The binder covers a mostly helical patch on a GAF domain-containing protein. Leucines, a methionine and a glycine lie there among glutamines, beside a short loop of serine, glycine and glutamate.

Target sequence: MDKNTFYQSLNQQAQGLISGETNVIANMANISALLFMSLEHINWAGFYLVDSDSELVLGPFQGKPACIRIPMGKGVCGTAAALDETQLIADVHQFDGHIACDAASNSEIVIPVHKSGKVVAVLDIDSPQLSRFDLEDQQGLEALIRLFEQQL

Starting design, a 92-residue minibinder: SIRAEVAGMPADEAVDTITNEIPGLDAANTDDGSGDGAVDELIEEMISVLEELLAAAIASGDDSDEAILLKAMIRNLLRHLRKKRRKRRAAQ

The predicted pose of the binder on its target:
């Protein structure tokens, strides 16, 4: 199945799962579970929440235990939140300022989540493979986040 | 009718079809309980179809990830539609 067809189906499933629910924690939990069960070759899927101007805090996720707090502007997640920009990272070990919460992770995608025009969280997905995520993954996951944002 | 539209579909396609109707149903902003019975009929029909699909999914005994996801989607859609039905009934 090509990635465009895969993400169309995944987005439909996400829409059904979060349908009519406005609780952010519940929806993040189910989105994390959906991503973790559906994406091949990943080892972590979840959210970090903007807790203050200076920090992200761990939100709902699937995978192994992770860093609880990440400084704004630090690591892939902190960079995505601070710049308000998707970070598509082929090799985390080449990322300046990488925070290694799980030594098994080799590539990563982090997508900002908005409420009322402000970044309130990031979606973070890690893989033990290098270059696991490409522009088609980014497009499909950003579409999923746009669906989620409509419920915020 | 949504029942006629999904007749003969695999369960996942039927659920997707109903899921696609939700944005239009919500955008109509019909919680005021005005006398439009077509909305109430659609909601009741969707609930009825989803209840049948859930019952069949449970009875199958299928424990695959796909079956677990399908049942979760159906339960969440039923919760949404039953809430909308309650709001419309309360406004009438």
């Amino acid at each position: 199945m090509d990635k465009n067809t895969f993400y169309q189906s995944l987005n439909q499933q996400a829409q059904g799962l979060i349908s009519g629910e406005t609780n952010v924690i519940a929806n993040m939990a189910n989105i994390s579970a959906l991503l973790f069960m559906s994406l091949e070759h990943i080892n972590w899927a979840g959210f970090y929440l903007v807790d203050s101007d200076s920090e992200l805090v761990l939100g709902p996720f699937q995978g192994k235990p992770a860093c609880i707090r990440i400084p704004m502007g630090k690591g892939v997640c902190g960079t995505a939140a601070a710049l308000d920009e998707t970070q598509l990272i082929a090799d985390v070990h080449q990322f300046d300022g990488h925070i290694a919460c799980d030594a098994a992770s080799n590539s990563e995608i982090v997508i900002p989540v908005h409420k009322s025009g402000k970044v309130v969280a990031v979606l973070d997905i890690d893989s033990p493979q290098l270059s696991r995520f490409d522009l088609e993954d980014q497009q499909g996951l950003e579409a999923l986040i746009r669906l989620f944002e409509q419920q915020l | 009718s949504i029942r006629a539209e999904v007749a003969g579909m695999p369960a996942d396609e039927a659920v997707d079809t109903i899921t696609n109707e939700i944005p239009g149903l919500d955008a109509a902003n019909t919680d005021d309980g005005s006398g439009d019975g077509a909305v109430d009929e659609l909601i009741e029909e969707m609930i009825s179809v989803l209840e049948e699909l859930l019952a069949a999914a449970i009875a199958s005994g299928d424990d695959s990830d796909e079956a677990i996801l399908l049942k979760a989607m159906i339960r969440n859609l039923l919760r949404h539609l039953r809430k909308k039905r309650r709001k419309r009934r309360a406004a009438q």

All structures and binding changes described here are computed, and none is an experimental measurement.

At the start, the binder's second helix meets target Gln12 and Gln15, while its fourth helix runs from target Met37 across Leu17 to the loop at Ser19, Gly20 and Glu21. Each step makes one or more substitutions in the current lead, the best binder so far, and is compared with it.

Step 1. What happens with glutamine in place of Met73?

Prediction: Computed binding stays about level, and the current lead keeps methionine. From the fourth helix, both side chains rest against target Gln13 and Leu17. Glutamine is more polar but similar in length, which may let it fill the same space.

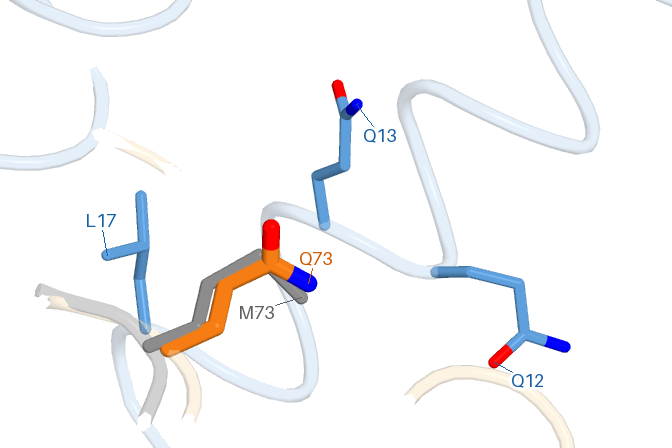
Glutamine (orange) in place of Met73 (gray), with target Gln12, Gln13 and Leu17 in blue. Here and below, any dashes link polar atoms that lie close in one sampled model; the text counts only contacts that most of the models share.

Step 2. How does the binder fare with threonine in place of Asn20 and methionine in place of Leu69?

Prediction: Computed binding goes down, so neither is kept. Asn20, in the second helix, hydrogen-bonds to target Gln12, and Leu69, in the fourth, sits against target Gln13, Leu17 and Leu34. The variant cannot be placed reliably on the target, so its contacts are unknown, and either substitution could be responsible.

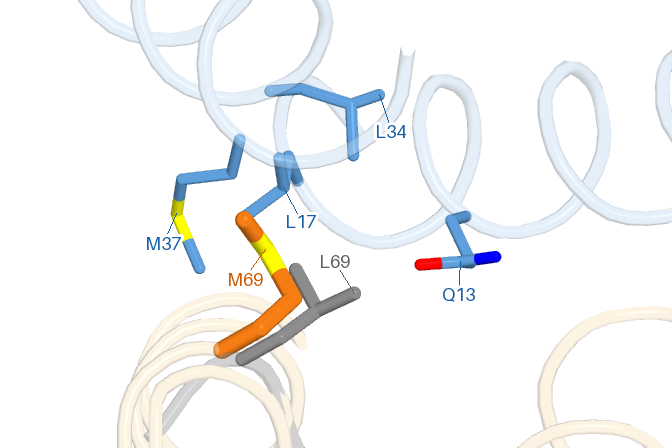
Methionine in place of Leu69, with target Gln13, Leu17, Leu34 and Met37.

Step 3. What is the effect of alanine in place of Asp16?

Prediction: Computed binding goes up, and this variant becomes the current lead. Asp16, in the second helix, touches target Gln12 and shares a backbone hydrogen bond with it. Alanine still touches Gln12 but lacks the bond, so the contacts do not explain the gain. Possibly alanine steadies the helix, or spares the cost of drawing water away from a charged group.

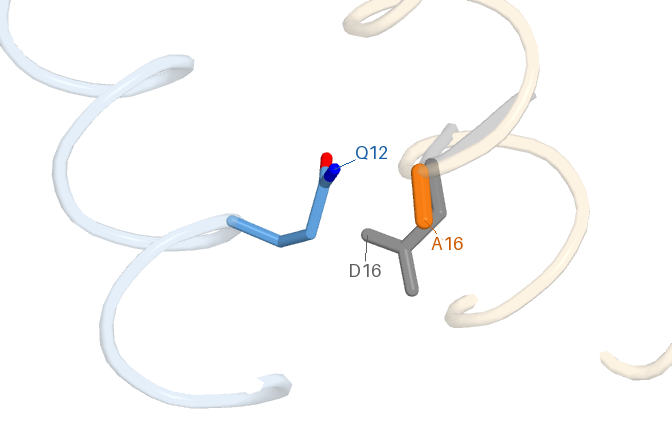
Alanine in place of Asp16, with target Gln12.

Step 4. What follows from phenylalanine in place of Leu69?

Prediction: Computed binding goes down sharply, and leucine stays. Leucine nestles against target Gln13, Leu17 and Leu34, whereas the variant has no dependable bound arrangement. Both side chains are hydrophobic, so the size and shape of the rigid ring are the likelier problem.

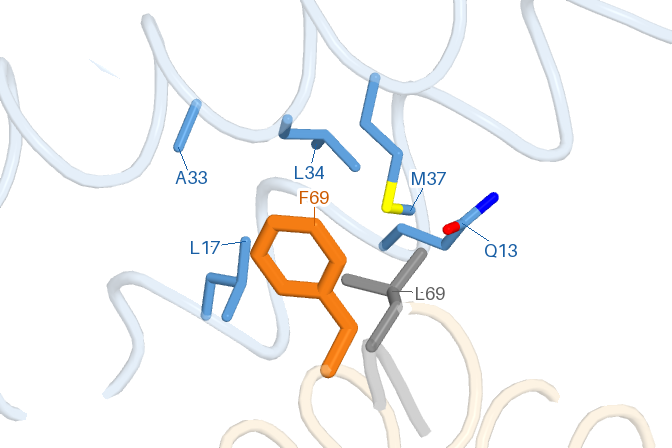
Phenylalanine in place of Leu69, with target Gln13, Leu17, Ala33, Leu34 and Met37.

Step 5. What about glutamate in place of Asn20 together with lysine in place of Leu69?

Prediction: Computed binding goes far down, and the pair is dropped. The variant's position is too uncertain to say what replaces Asn20's hydrogen bond to target Gln12 or Leu69's packing. A lysine charge against target Leu17 and Leu34 would plausibly be costly, although glutamate may share the blame.

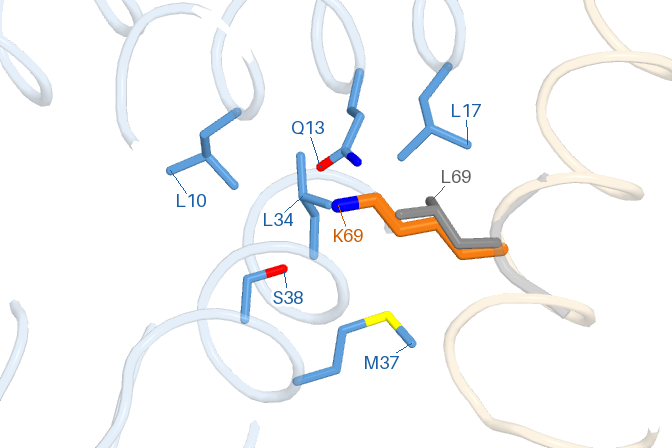
Lysine in place of Leu69, overlaid on the earlier design's pose, with target residues including Gln13, Leu17, Leu34 and Met37.

Step 6. What happens with tyrosine in place of Asn20 and histidine in place of Asn76?

Prediction: Computed binding goes down steeply, leaving the current lead unchanged. Asn20 hydrogen-bonds to target Gln12, and Asn76, in the fourth helix, to the backbone of target Leu17. No trustworthy complex emerges for the variant. Rings may be unable to reproduce the bonding geometry of these small amides, but the two effects cannot be separated.

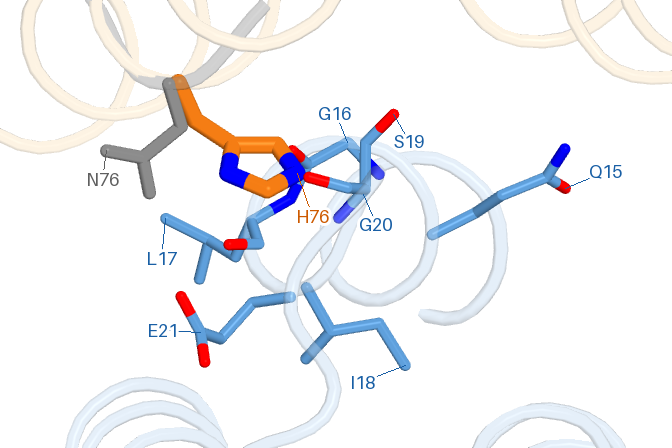
Histidine in place of Asn76, overlaid on the earlier design's pose, with target Gln15 through Glu21.

Step 7. How does the binder fare with isoleucine in place of Thr19 and glutamine in place of Glu66?

Prediction: Computed binding goes up, and both substitutions enter the current lead. Thr19, in the second helix, lies against target Gln15 and shares a backbone hydrogen bond with it. Isoleucine loses that bond but covers both Gln15 and Gly16, where the lack of a side chain leaves room for a nonpolar group. Position 66, in the fourth helix, has no lasting target contact before or after. Isoleucine offers the more visible explanation, but neither substitution is tested alone.

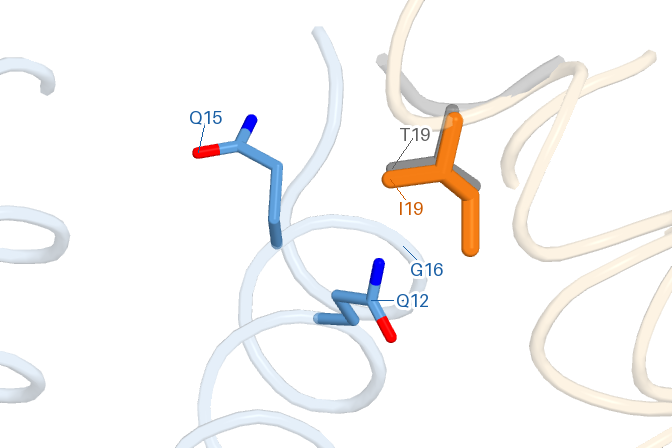
Isoleucine in place of Thr19, with target Gln12, Gln15 and Gly16.

Step 8. What comes of isoleucine in place of Leu77 and proline in place of Arg79?

Prediction: Computed binding goes down a long way, and both are discarded. Leu77 only grazes target Gly16 and Ser19, while isoleucine settles against Gly16. Arg79's salt bridge to target Glu21 disappears, and proline makes no stable contact. Nearby, binder Asn76 stops packing against target Leu17, and binder His80 loses its hydrogen bond and packing with target Ser19. Proline lacks the backbone NH that helices rely on, so it may distort the fourth helix, though isoleucine could also contribute.

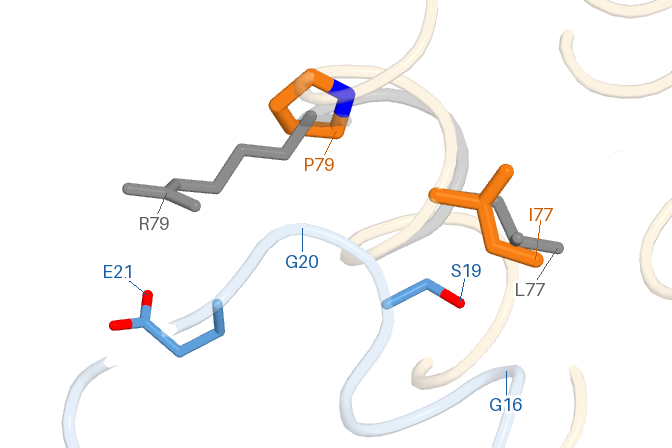
Isoleucine in place of Leu77 and proline in place of Arg79, with target Gly16, Ser19, Gly20 and Glu21.

Step 9. What is the effect of glycine in place of Asn29?

Prediction: Computed binding hardly moves, and asparagine is retained. This position lies in a binder loop, where neither residue holds a contact with the target. Any flexibility that glycine adds seems to matter little.

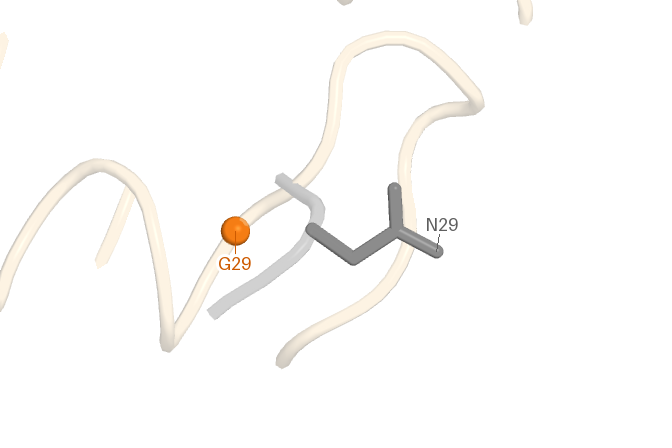
Glycine in place of Asn29, with the old binder overlaid on the new pose and no target residue near enough to draw.

Step 10. What about glutamine in place of Asn20?

Prediction: Computed binding is essentially unchanged, so the current lead stands. Asparagine hydrogen-bonds to target Gln12, while glutamine, one methylene longer, merely brushes it. That bond therefore appears to be worth little. This points toward positions 69 and 76 in steps 2, 5 and 6, although the residues tried at position 20 there could carry costs of their own.

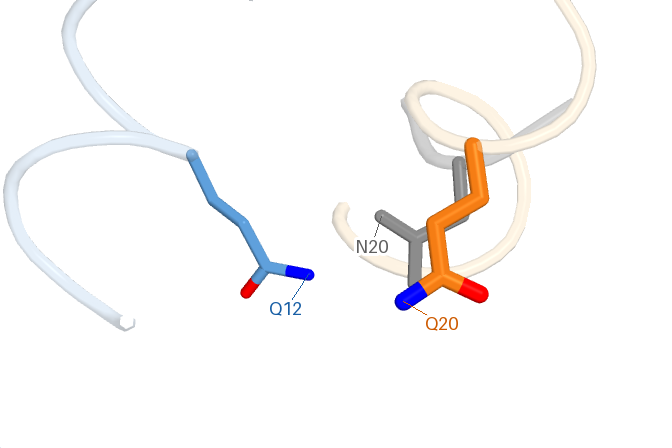
Glutamine in place of Asn20, with target Gln12.

Step 11. What follows from isoleucine in place of Met73?

Prediction: Computed binding goes up, and isoleucine is carried forward. Methionine by now touches target Gln13, Gly16 and Leu17, as does isoleucine, so the contact changes lie elsewhere. Binder Leu69 reaches target Met37, and binder Asn76 gives up packing against target Leu17 while gaining hydrogen bonds to the backbone of target Gly16 and Ser19. Shorter and less flexible than either methionine or glutamine, isoleucine may let the fourth helix seat more snugly.

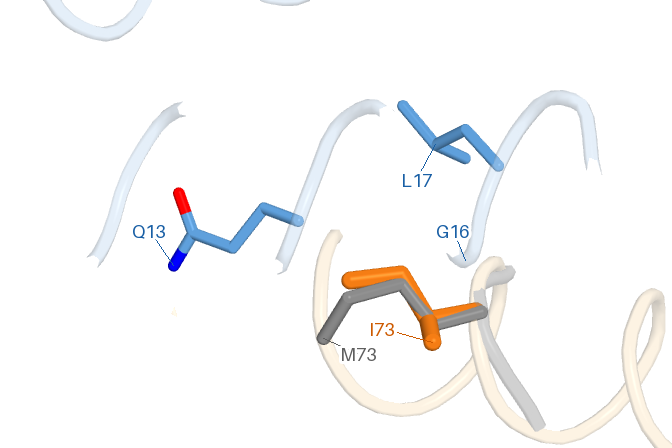
Isoleucine in place of Met73, with target Gln13, Gly16 and Leu17.

Step 12. What happens with lysine in place of Arg79?

Prediction: Computed binding holds roughly steady, and arginine remains. Each forms a salt bridge with target Glu21, suggesting that a positive charge on a long side chain serves here in either form.

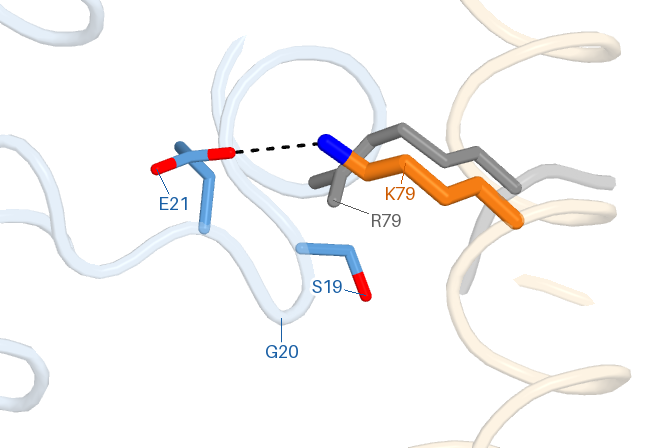
Lysine in place of Arg79, with target Ser19, Gly20 and Glu21.

Step 13. How does the binder fare with lysine in place of Asn76?

Prediction: Computed binding goes down sharply, so the current lead keeps asparagine. Asn76 hydrogen-bonds to the backbone of target Gly16, Leu17 and Ser19, whereas lysine only leans on Leu17. A short amide can both donate and accept hydrogen bonds. Lysine's charged tip can only donate, and probably reaches too far for this stretch of backbone.

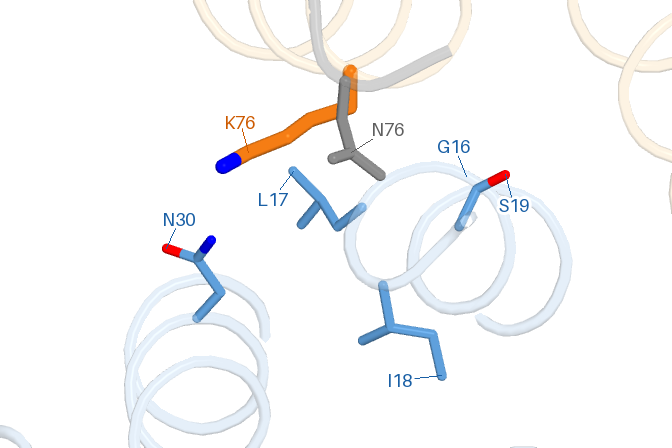
Lysine in place of Asn76, with target Gly16, Leu17, Ile18, Ser19 and Asn30.

Step 14. What does phenylalanine in place of Leu69 do now that the current lead carries Ile19, Gln66 and Ile73?

Prediction: Once again computed binding goes far down, and leucine is retained. Leucine fits against target Gln13, Leu17, Leu34 and Met37. The ring touches the same residues, except that it trades Gln13 for Ala33. That exchange alone hardly explains so large a drop, but together with step 4 it suggests that the ring fits this surface poorly.

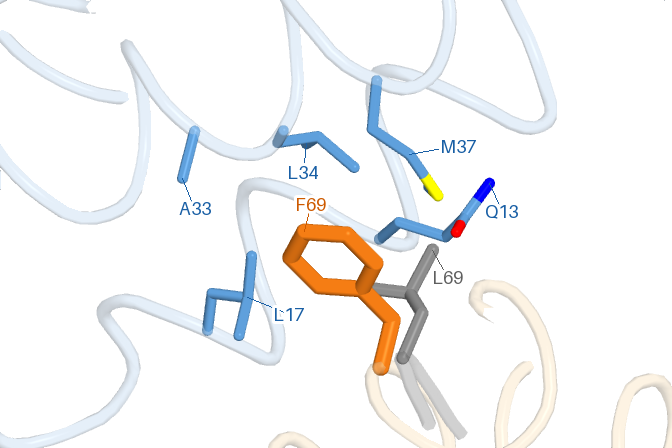
Phenylalanine in place of Leu69, with target Gln13, Leu17, Ala33, Leu34 and Met37.

Step 15. What comes of valine in place of Ile19 and aspartate in place of Glu44?

Prediction: Computed binding stays about the same, and neither is adopted. Valine, branched like isoleucine but one carbon smaller, still covers target Gln15 and Gly16. Position 44, in the third helix, keeps its negative charge and makes no persistent target contact in either form.

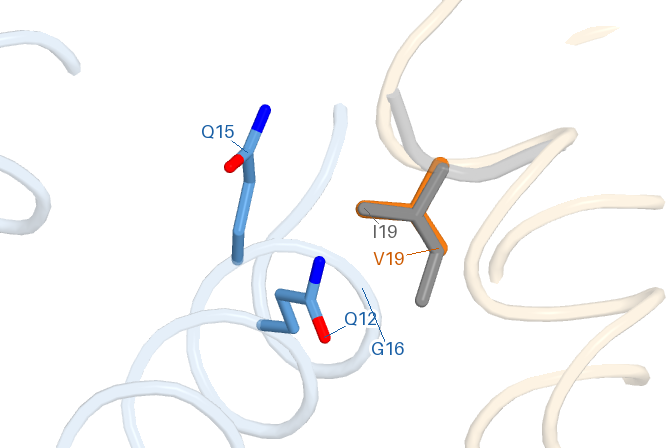
Valine in place of Ile19, with target Gln12, Gln15 and Gly16.

The best design overall comes from step 11. It has alanine in place of Asp16, isoleucine in place of Thr19, glutamine in place of Glu66 and isoleucine in place of Met73. Its computed binding is far above that of the start, and its interface is predicted with confidence.

Final sequence: SIRAEVAGMPADEAVATIINEIPGLDAANTDDGSGDGAVDELIEEMISVLEELLAAAIASGDDSDQAILLKAIIRNLLRHLRKKRRKRRAAQ

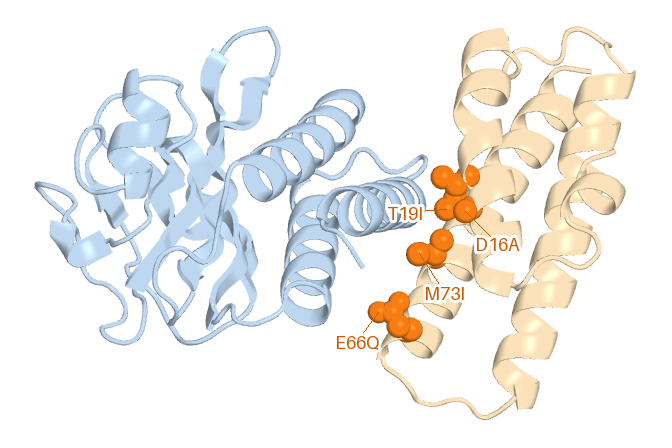
The whole final complex, with the target pale blue, the binder pale orange and the side chains that differ from the start as orange spheres.

The predictions favor a binder whose fourth helix carries most of the interface. They prefer leucine at position 69, against target Gln13, Leu17, Leu34 and Met37, and a compact, branched isoleucine at 73, over target Gln13, Gly16 and Leu17. At 76 they favor asparagine, whose small amide suits the target backbone at Gly16, Leu17 and Ser19. Either arginine or lysine at 79 pairs with target Glu21. Binder Asp65 on target Met37 and binder His80 on target Ser19 and Gly20 complete this face, though neither is varied.

On the second helix, the predictions favor alanine over aspartate at 16 and accept isoleucine or valine at 19, over target Gln15 and Gly16, while either asparagine or glutamine serves at 20. They argue most clearly against phenylalanine at 69 and lysine at 76. On the weaker evidence of paired substitutions, they also discourage methionine or lysine at 69, histidine at 76 and proline within the fourth helix.